# Exploring a nanobody interface on a bacterial UPF0033 protein

The surface covered by this nanobody is formed mainly by two helices and neighbouring loops of a bacterial UPF0033 domain-containing protein. It mixes exposed hydrophobic side chains with polar and charged ones.

The target sequence, possibly a single domain of the protein: MNGIKPDKVQESVGQACPMPIVHMAKNMRTMSAGQVLEIKADDEGAHADIRSWCEQTGNEFLGEEDAGEYFRYFVRRKA

The starting nanobody: QVQLVESGGGVVQAGGSLRLSCAASGSISGSNIMAWYRQAPGNVRRLVAAIFSNGRVINYEDSVRGRFTISRDNAENTVSLQMNSLKPEDTAIYYCNVYDLDDDSEEVPISWGQGTQVTVSS

In silico complex, binder last:
Amino acid sequence: MNGIKPDKVQESVGQACPMPIVHMAKNMRTMSAGQVLEIKADDEGAHADIRSWCEQTGNEFLGEEDAGEYFRYFVRRKA
Amino acid sequence: QVQLVESGGGVVQAGGSLRLSCAASGSISGSNIMAWYRQAPGNVRRLVAAIFSNGRVINYEDSVRGRFTISRDNAENTVSLQMNSLKPEDTAIYYCNVYDLDDDSEEVPISWGQGTQVTVSS
């Protein structure tokens, strides 16, 4: 994600669904509105799971980026 | 301390249906994820489906998508799995689990019930 600097990085490579979502929810509780969380995950379901969580909670899905062996997901904590 | 009791398993012929139920008792936060897993002989326990406390489905395993439906009843603290068009490869012990999203601990405690056996004969 060009020009996006995450405020926190979540290491979820090797975590199967729903663990990346569980950890994302916990991280968001510690973050301020407008801050960006980067999530690194290789679970095949993470593409859908992270988007679904954002839609449900009102947090903003900014995008994803293929890093080869895993994907980088960027989410902004809602106001 | 959450106790989980799975039920509804049995023996069914291919193409048949079963409805699994899991009753959760004890203290459960308002924000949680309930999930169904299965473990076939010789394999690791794998996620089948997961659902948020507000009833929104998180995901289904690709092999069950369109055949299985996860649902929950928050008044009864119950998660269910409707399994249609069953196949022999669905044979497994099915487990439910609960993840508390309001818990501040870094580690998420995982509680497993005894499971319920599903056997699909051809």
């Amino acid at each position: 994600m060009n020009g996006i600097k995450p405020d926190k990085v979540q290491e979820s490579v090797g975590q199967a669904c729903p663990m990346p979502i569980v950890h994302m929810a916990k991280n968001m509780r510690t973050m301020s509105a407008g801050q960006v969380l980067e999530i690194k995950a290789d679970d095949e379901g993470a593409h859908a799971d992270i988007r679904s969580w954002c839609e449900q909670t009102g947090n903003e899905f900014l995008g994803e980026e293929d890093a080869g062996e895993y994907f980088r997901y960027f989410v902004r904590r809602k106001a | 301390q959450v106790q989980l009791v799975e039920s509804g398993g049995g023996v069914v012929q291919a193409g048949g249906s079963l409805r699994l139920s899991c009753a959760a008792s004890g203290s459960i936060s308002g924000s949680n994820i309930m999930a169904w897993y299965r473990q076939a002989p010789g394999n690791v326990r794998r996620l089948v489906a997961a659902i948020f406390s507000n009833g929104r489905v998180i995901n289904y395993e690709d092999s069950v998508r369109g055949r299985f439906t996860i649902s929950r009843d928050n008044a009864e603290n119950t998660v269910s799995l409707q399994m249609n068009s069953l196949k022999p490869e669905d044979t497994a012990i099915y487990y439910c689990n609960v993840y508390d999203l309001d818990d501040d601990s870094e580690e998420v405690p995982i509680s497993w019930g005894q499971g319920t056996q599903v056997t699909v004969s051809s």

Numbering runs sequentially along each chain, with no antibody scheme applied. All structures and binding outcomes here are computational estimates, and none has been measured.

The binder starts with its CDR2 loop near target Asp49, Trp53 and Gln56, and its CDR3 loop along the stretch from target Pro18 to Arg29. A script chooses substitutions and applies them to the best design so far, against which each result is judged.

## Design 1: D102E

Lengthening this CDR3 acid leaves the prediction about level. Binder Asp102 forms a salt bridge with target Arg29, whereas glutamate rests against that arginine and makes a backbone hydrogen bond to it. Polar links from CDR2 to target Glu55 and Asp49 also disappear, at no evident net cost. The starting design stays.

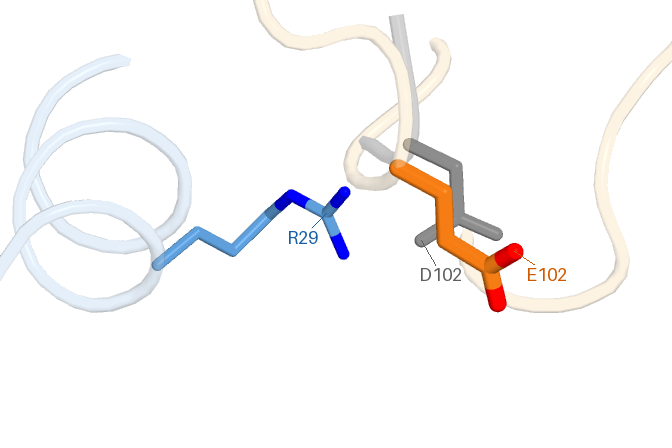
D102E beside target Arg29, with the old side chain gray, the new one orange and target residues blue. These views use one predicted model apiece and draw its polar contacts as dashes; only those that persist from model to model count as bonds in the text.

## Design 2: R56H

The calculation is indifferent to histidine at this CDR2 position, so arginine remains. Binder Arg56 pairs with target Glu55 and leans on Gln56, while the shorter histidine hydrogen-bonds to target Ser52. One polar interaction may simply stand in for another.

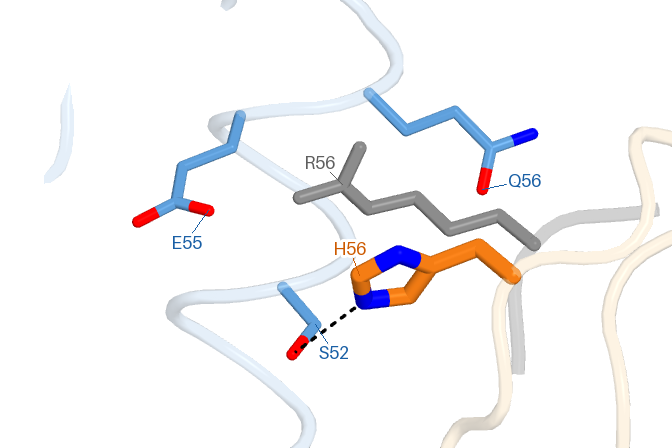
R56H with target Ser52, Glu55 and Gln56.

## Design 3: N59H

This CDR2 substitution comes out about even and is not kept. Binder Asn59 hydrogen-bonds to target Asp49; histidine gives that up and only grazes target Cys17. A new contact between binder framework residue Leu47 and target Pro18 may compensate.

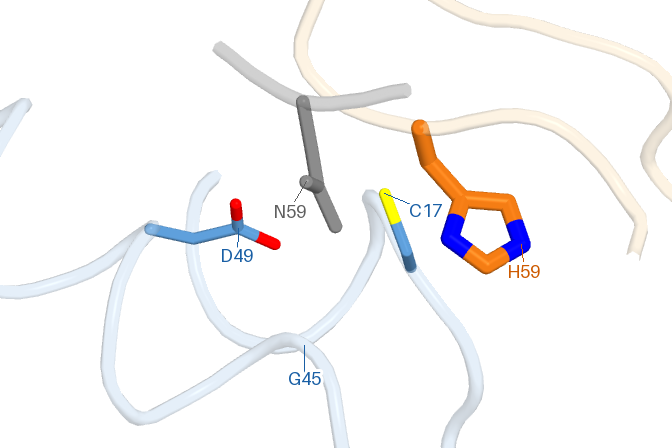
N59H with target Cys17, Gly45 and Asp49.

## Design 4: D100Y and V108I

Together, these CDR3 substitutions roughly tie with the start in the prediction, and neither is retained. Binder position 100 keeps its hydrogen bond to target Lys26, plausibly because a backbone interaction can survive a side-chain change. Binder Val108 touches target Met19, Val22 and Lys26, but isoleucine finds no lasting partner, suggesting that those contacts are dispensable.

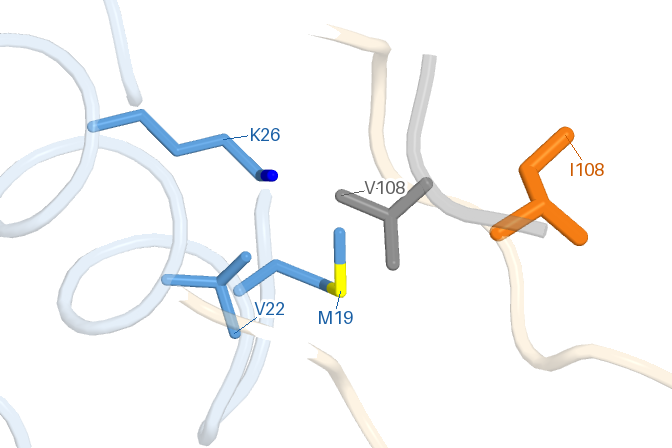
V108I with target Met19, Val22 and Lys26.

## Design 5: Y99S

Serine at this CDR3 position is disfavored by the calculation and is dropped. Binder Tyr99 lies across target Pro18, Met19 and Val22. With serine, the binder cannot be placed reliably, so there are no new contacts to inspect. A small polar side chain probably cannot cover this hydrophobic patch as a ring does.

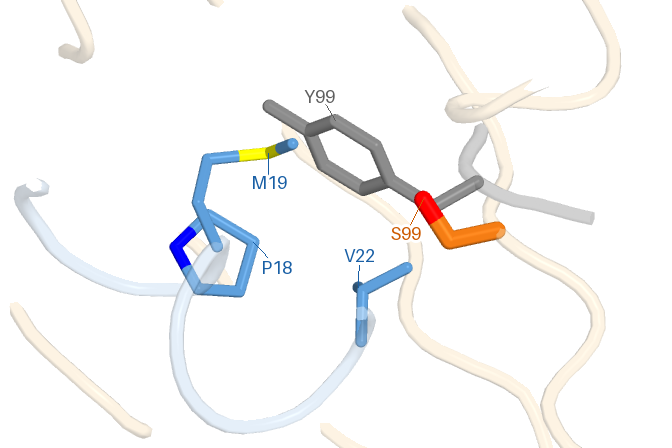
Y99S with target Pro18, Met19 and Val22.

## Design 6: R56S

Shortening this CDR2 residue makes no appreciable difference to the prediction, and the start stands. Serine loses the salt bridge to target Glu55 and merely brushes Gln56. Since histidine is also tolerated, that bridge seems to contribute little, as is common for charge pairs exposed to water.

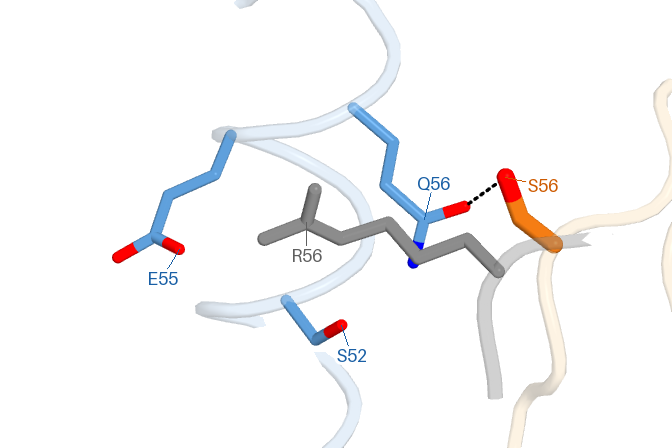
R56S with target Ser52, Glu55 and Gln56.

## Design 7: F52H and N59Y

This CDR2 pair comes out behind in the prediction and is discarded. Binder Phe52 normally sits against target Ile21, Trp53 and Gln56, while binder Asn59 bonds to target Asp49. The variant yields no trustworthy arrangement. Histidine may be too polar for the first site, or tyrosine too bulky for the second; the effects cannot be separated.

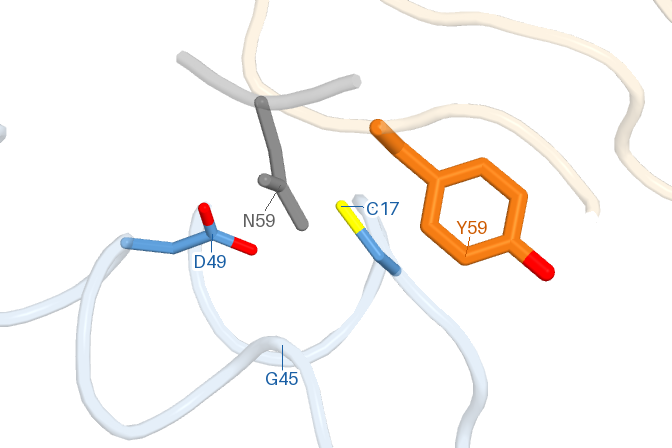
N59Y with target Cys17, Gly45 and Asp49.

## Design 8: F52N and D100Y

The calculation disfavors this combination of CDR2 and CDR3 substitutions, so the start is still the best design so far. The variant's placement is too uncertain to read contacts from. Because D100Y is tolerated in design 4, suspicion falls on F52N: a small amide is probably a poor replacement for a ring against target Ile21 and Trp53.

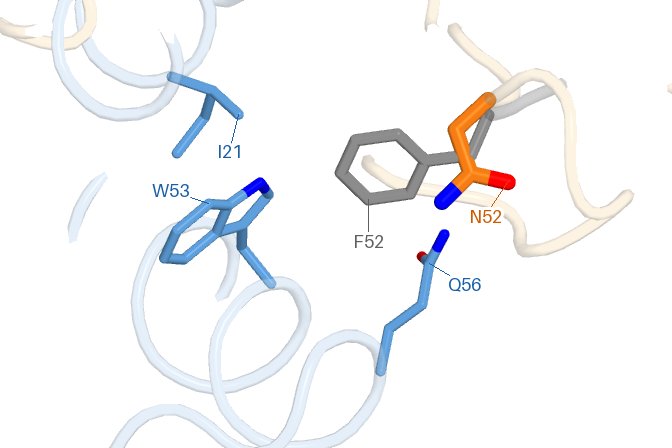
F52N laid onto the earlier design's pose, with target Ile21, Trp53 and Gln56.

## Design 9: N59G and D104R

Glycine in CDR2 and a charge reversal in CDR3 leave the prediction essentially unchanged, and neither is adopted. Binder position 59 loses its hydrogen bond to target Asp49, and position 104 loses its salt bridge to target Arg29. Other contacts vanish too, while binder Leu47 gains target Pro18. The contacts do not explain why these losses cost so little.

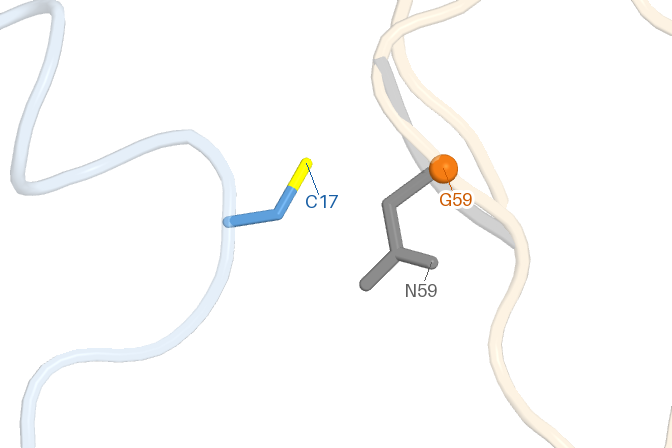
N59G near target Cys17, with the old binder laid onto the new pose.

## Design 10: V57N

Asparagine at this CDR2 position comes out ahead in the prediction, giving a new best design so far. Binder Val57 hardly reaches target Ser52, whereas asparagine hydrogen-bonds to both Ser52 and Asp49. An amide can donate and accept hydrogen bonds, which probably suits this polar helix face better than valine's methyl groups do.

The surrounding contacts shift too. Binder Phe52 exchanges target Trp53 and Gln56 for Asp49, binder Ile33 gains target Ile21, and binder Arg56 loses its salt bridge.

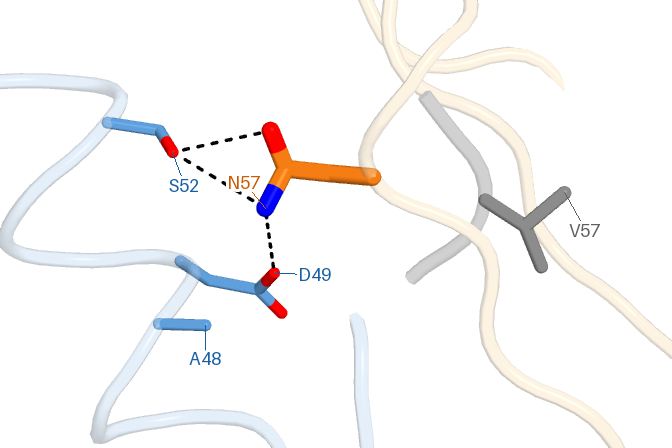
V57N with target Ala48, Asp49 and Ser52, the old binder laid onto the new pose.

## Design 11: V108I

Added to V57N, this CDR3 substitution is neutral in the calculation and is not carried forward. Binder Val108 has no persistent contact in this background, while isoleucine reaches target Met19, Val22 and His23. In design 4, contacts here are lost with similarly little effect, so touching more of the target need not improve a design.

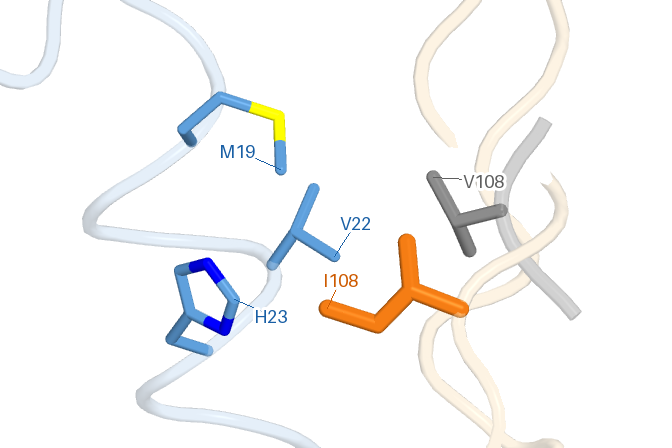
V108I with target Met19, Val22 and His23.

## Design 12: N59L and D104E

These substitutions in CDR2 and CDR3 fall behind in the prediction, leaving V57N alone in place. No dependable complex emerges. Leucine cannot reproduce the side-chain hydrogen bond from binder Asn59 to target Asp49, and glutamate might alter the bridge from binder Asp104 to target Arg29. Yet design 9 loses both interactions without penalty, so side-chain shape or the new background may matter instead.

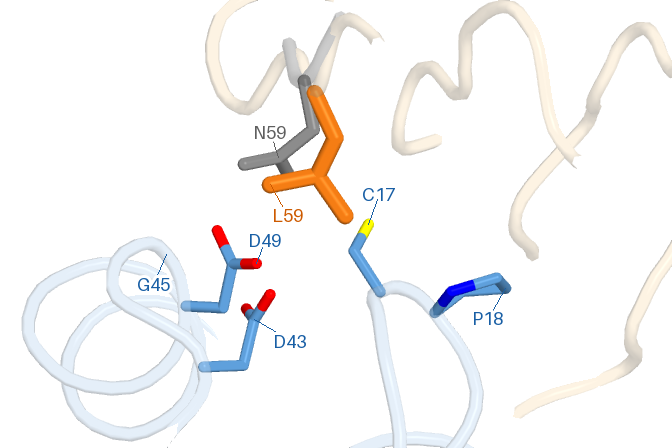
N59L laid onto the earlier design's pose, with target Cys17, Pro18, Asp43, Gly45 and Asp49.

## Design 13: S31I and N54D

This pair, in CDR1 and CDR2, is strongly favored by the calculation, and both substitutions are carried forward. Binder Ser31 has no stable partner, but isoleucine settles against target Gln56 and Thr57, whose side chains offer nonpolar carbon despite their polar groups. Binder Asn54 only skims target Ser52 and Gln56; aspartate hydrogen-bonds to the former and lies against the latter.

Elsewhere, binder Phe52 regains target Trp53, and binder Asp100 takes over from Asp104 as the salt-bridge partner of target Arg29. The gain could come from either substitution or both.

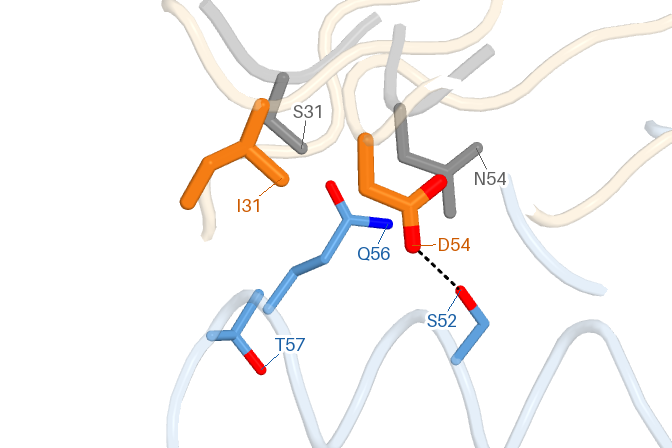
N54D and S31I with target Ser52, Gln56 and Thr57.

## Design 14: D54N and Y99F

Restoring asparagine in CDR2 while removing a hydroxyl in CDR3 puts this design ahead in the prediction, and it becomes the best design so far. Binder position 54 loses its hydrogen bond to target Ser52 but stays against Gln56. Binder Phe99 covers target Pro18 and Val22 just as tyrosine does.

These contacts do not account for the gain, although a less polar ring may suit the hydrophobic patch. Asp54 is evidently unnecessary here, which hints that Ile31 matters in the preceding step.

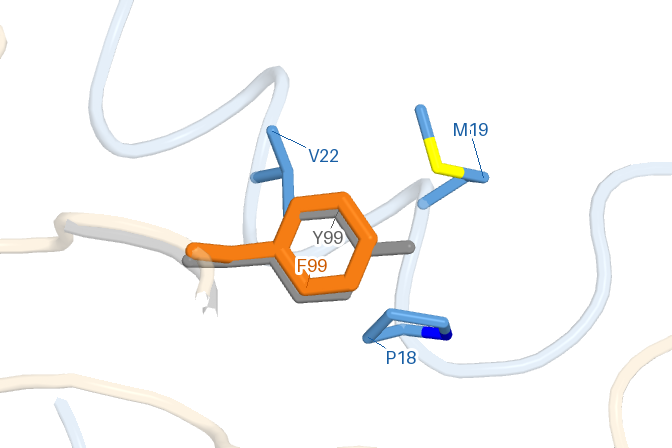
Y99F with target Pro18, Met19 and Val22.

## Design 15: I31F and S105D

With these CDR1 and CDR3 substitutions, the design comes out behind in the prediction and is set aside. Phenylalanine keeps the contacts of binder Ile31 with target Gln56 and Thr57 and adds Trp53. Binder Ser105 has a backbone hydrogen bond to target Arg29, which aspartate lacks. Binder Asn57 also loses target Ala48, and CDR3 loses target Met28. These scattered losses may outweigh the added contact, but neither substitution can be singled out.

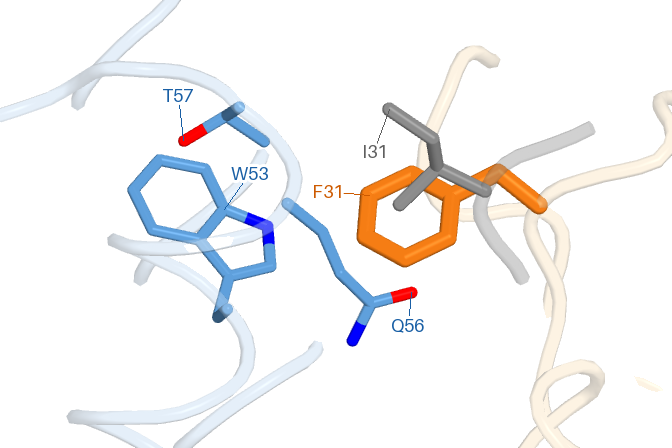
I31F with target Trp53, Gln56 and Thr57.

## Design 16: L101F and D102I

The calculation strongly disfavors these adjacent CDR3 substitutions, and neither is kept. Binder Leu101 nestles among target Ile21, Val22, Ala25 and Trp53, with a backbone hydrogen bond to Trp53. Phenylalanine touches the same residues but loses that bond. Binder position 102 keeps its backbone bond to target Arg29, but binder Asp100 loses both its hydrogen bond and its salt bridge to that arginine. The larger ring may displace the loop, or removing an acid near Arg29 may be costly.

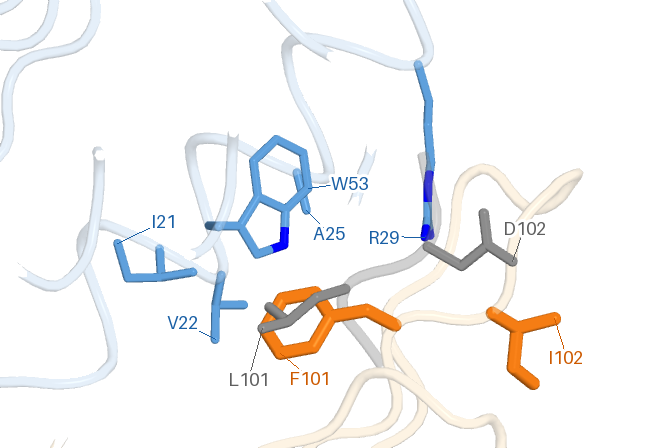
L101F and D102I with target Ile21, Val22, Ala25, Arg29 and Trp53.

## Design 17: A50D

An acid at this CDR2 position comes out far behind in the prediction, so alanine stays. Binder Ala50 makes only glancing contact with target Cys17, while aspartate brings its negative charge close to target Asp49. Binder Asn57 loses its hydrogen bonds to target Asp49 and the Ala48 backbone. Repulsion and the disrupted bonds probably outweigh the gains, which include a hydrogen bond from binder Tyr37 to the target Cys17 backbone.

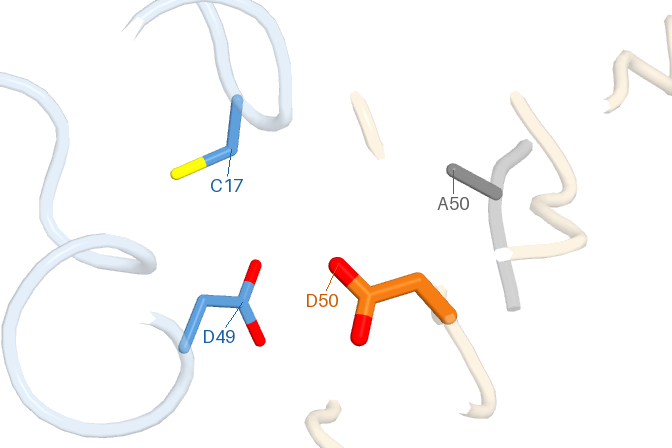
A50D with target Cys17 and Asp49.

## Design 18: I31E and F52Y

This CDR1 and CDR2 pair is heavily disfavored by the calculation and is not retained. Beforehand, binder Ile31 lies against target Gln56 and Thr57, and binder Phe52 against target Ile21 and Asp49; afterwards, the binder's position is unresolved. Both substitutions add polarity where nonpolar side chains meet the target, so the cost of shedding water is a plausible cause, though their shares are unknown.

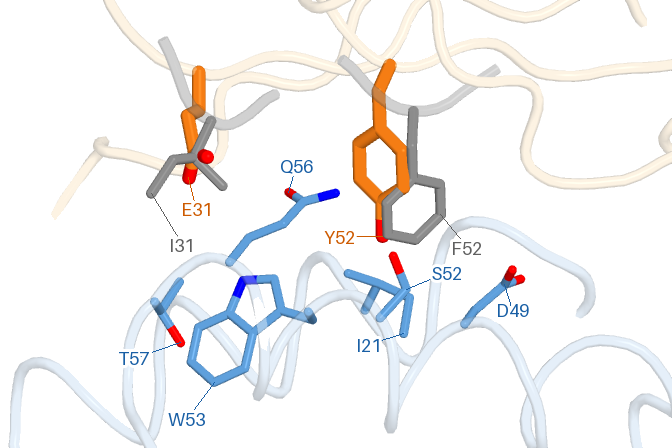
F52Y and I31E with target Ile21, Asp49, Ser52, Trp53, Gln56 and Thr57.

## The resulting nanobody

The best design overall is design 14, which carries S31I, V57N and Y99F. It comes out far ahead of the start in the prediction, and its interface is modelled with confidence.

Its sequence: QVQLVESGGGVVQAGGSLRLSCAASGSISGINIMAWYRQAPGNVRRLVAAIFSNGRNINYEDSVRGRFTISRDNAENTVSLQMNSLKPEDTAIYYCNVFDLDDDSEEVPISWGQGTQVTVSS

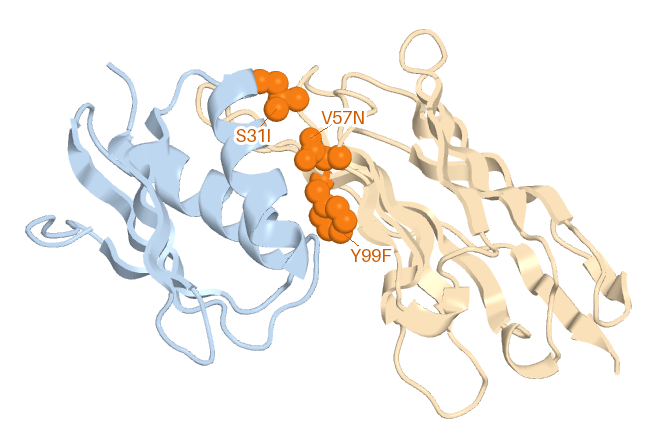
The whole final complex, with the target pale blue, the binder pale orange and side chains that differ from the start as orange spheres.

## What this target wants from a binder

The predictions favor hydrophobic cover over target Pro18, Ile21, Val22, Ala25 and Trp53. The binder supplies it with Ile33, Phe52, Leu101 and an aromatic ring at position 99, and extends it to target Gln56 and Thr57 with Ile31. Beside target Asp49 and Ser52, they favor a neutral hydrogen-bonding side chain, binder Asn57, the only gain traced to a single substitution.

In the preferred model, acidic CDR3 residues meet the target's basic edge: binder Asp100 pairs with target Arg29, binder Glu107 with target Lys26, and binder Asp103 and Asp104 with target Arg77 and Lys78. None of these pairs is individually shown to be essential, and binder positions 56 and 108 tolerate the substitutions tried.

The calculations argue against an acid at binder position 50, next to target Asp49, and against a small polar residue at binder position 99. Less directly, through paired substitutions, they discourage added polarity at binder position 52, charge or extra bulk at 31, tyrosine or leucine at 59, and a bulkier, more hydrophobic pair at 101 and 102.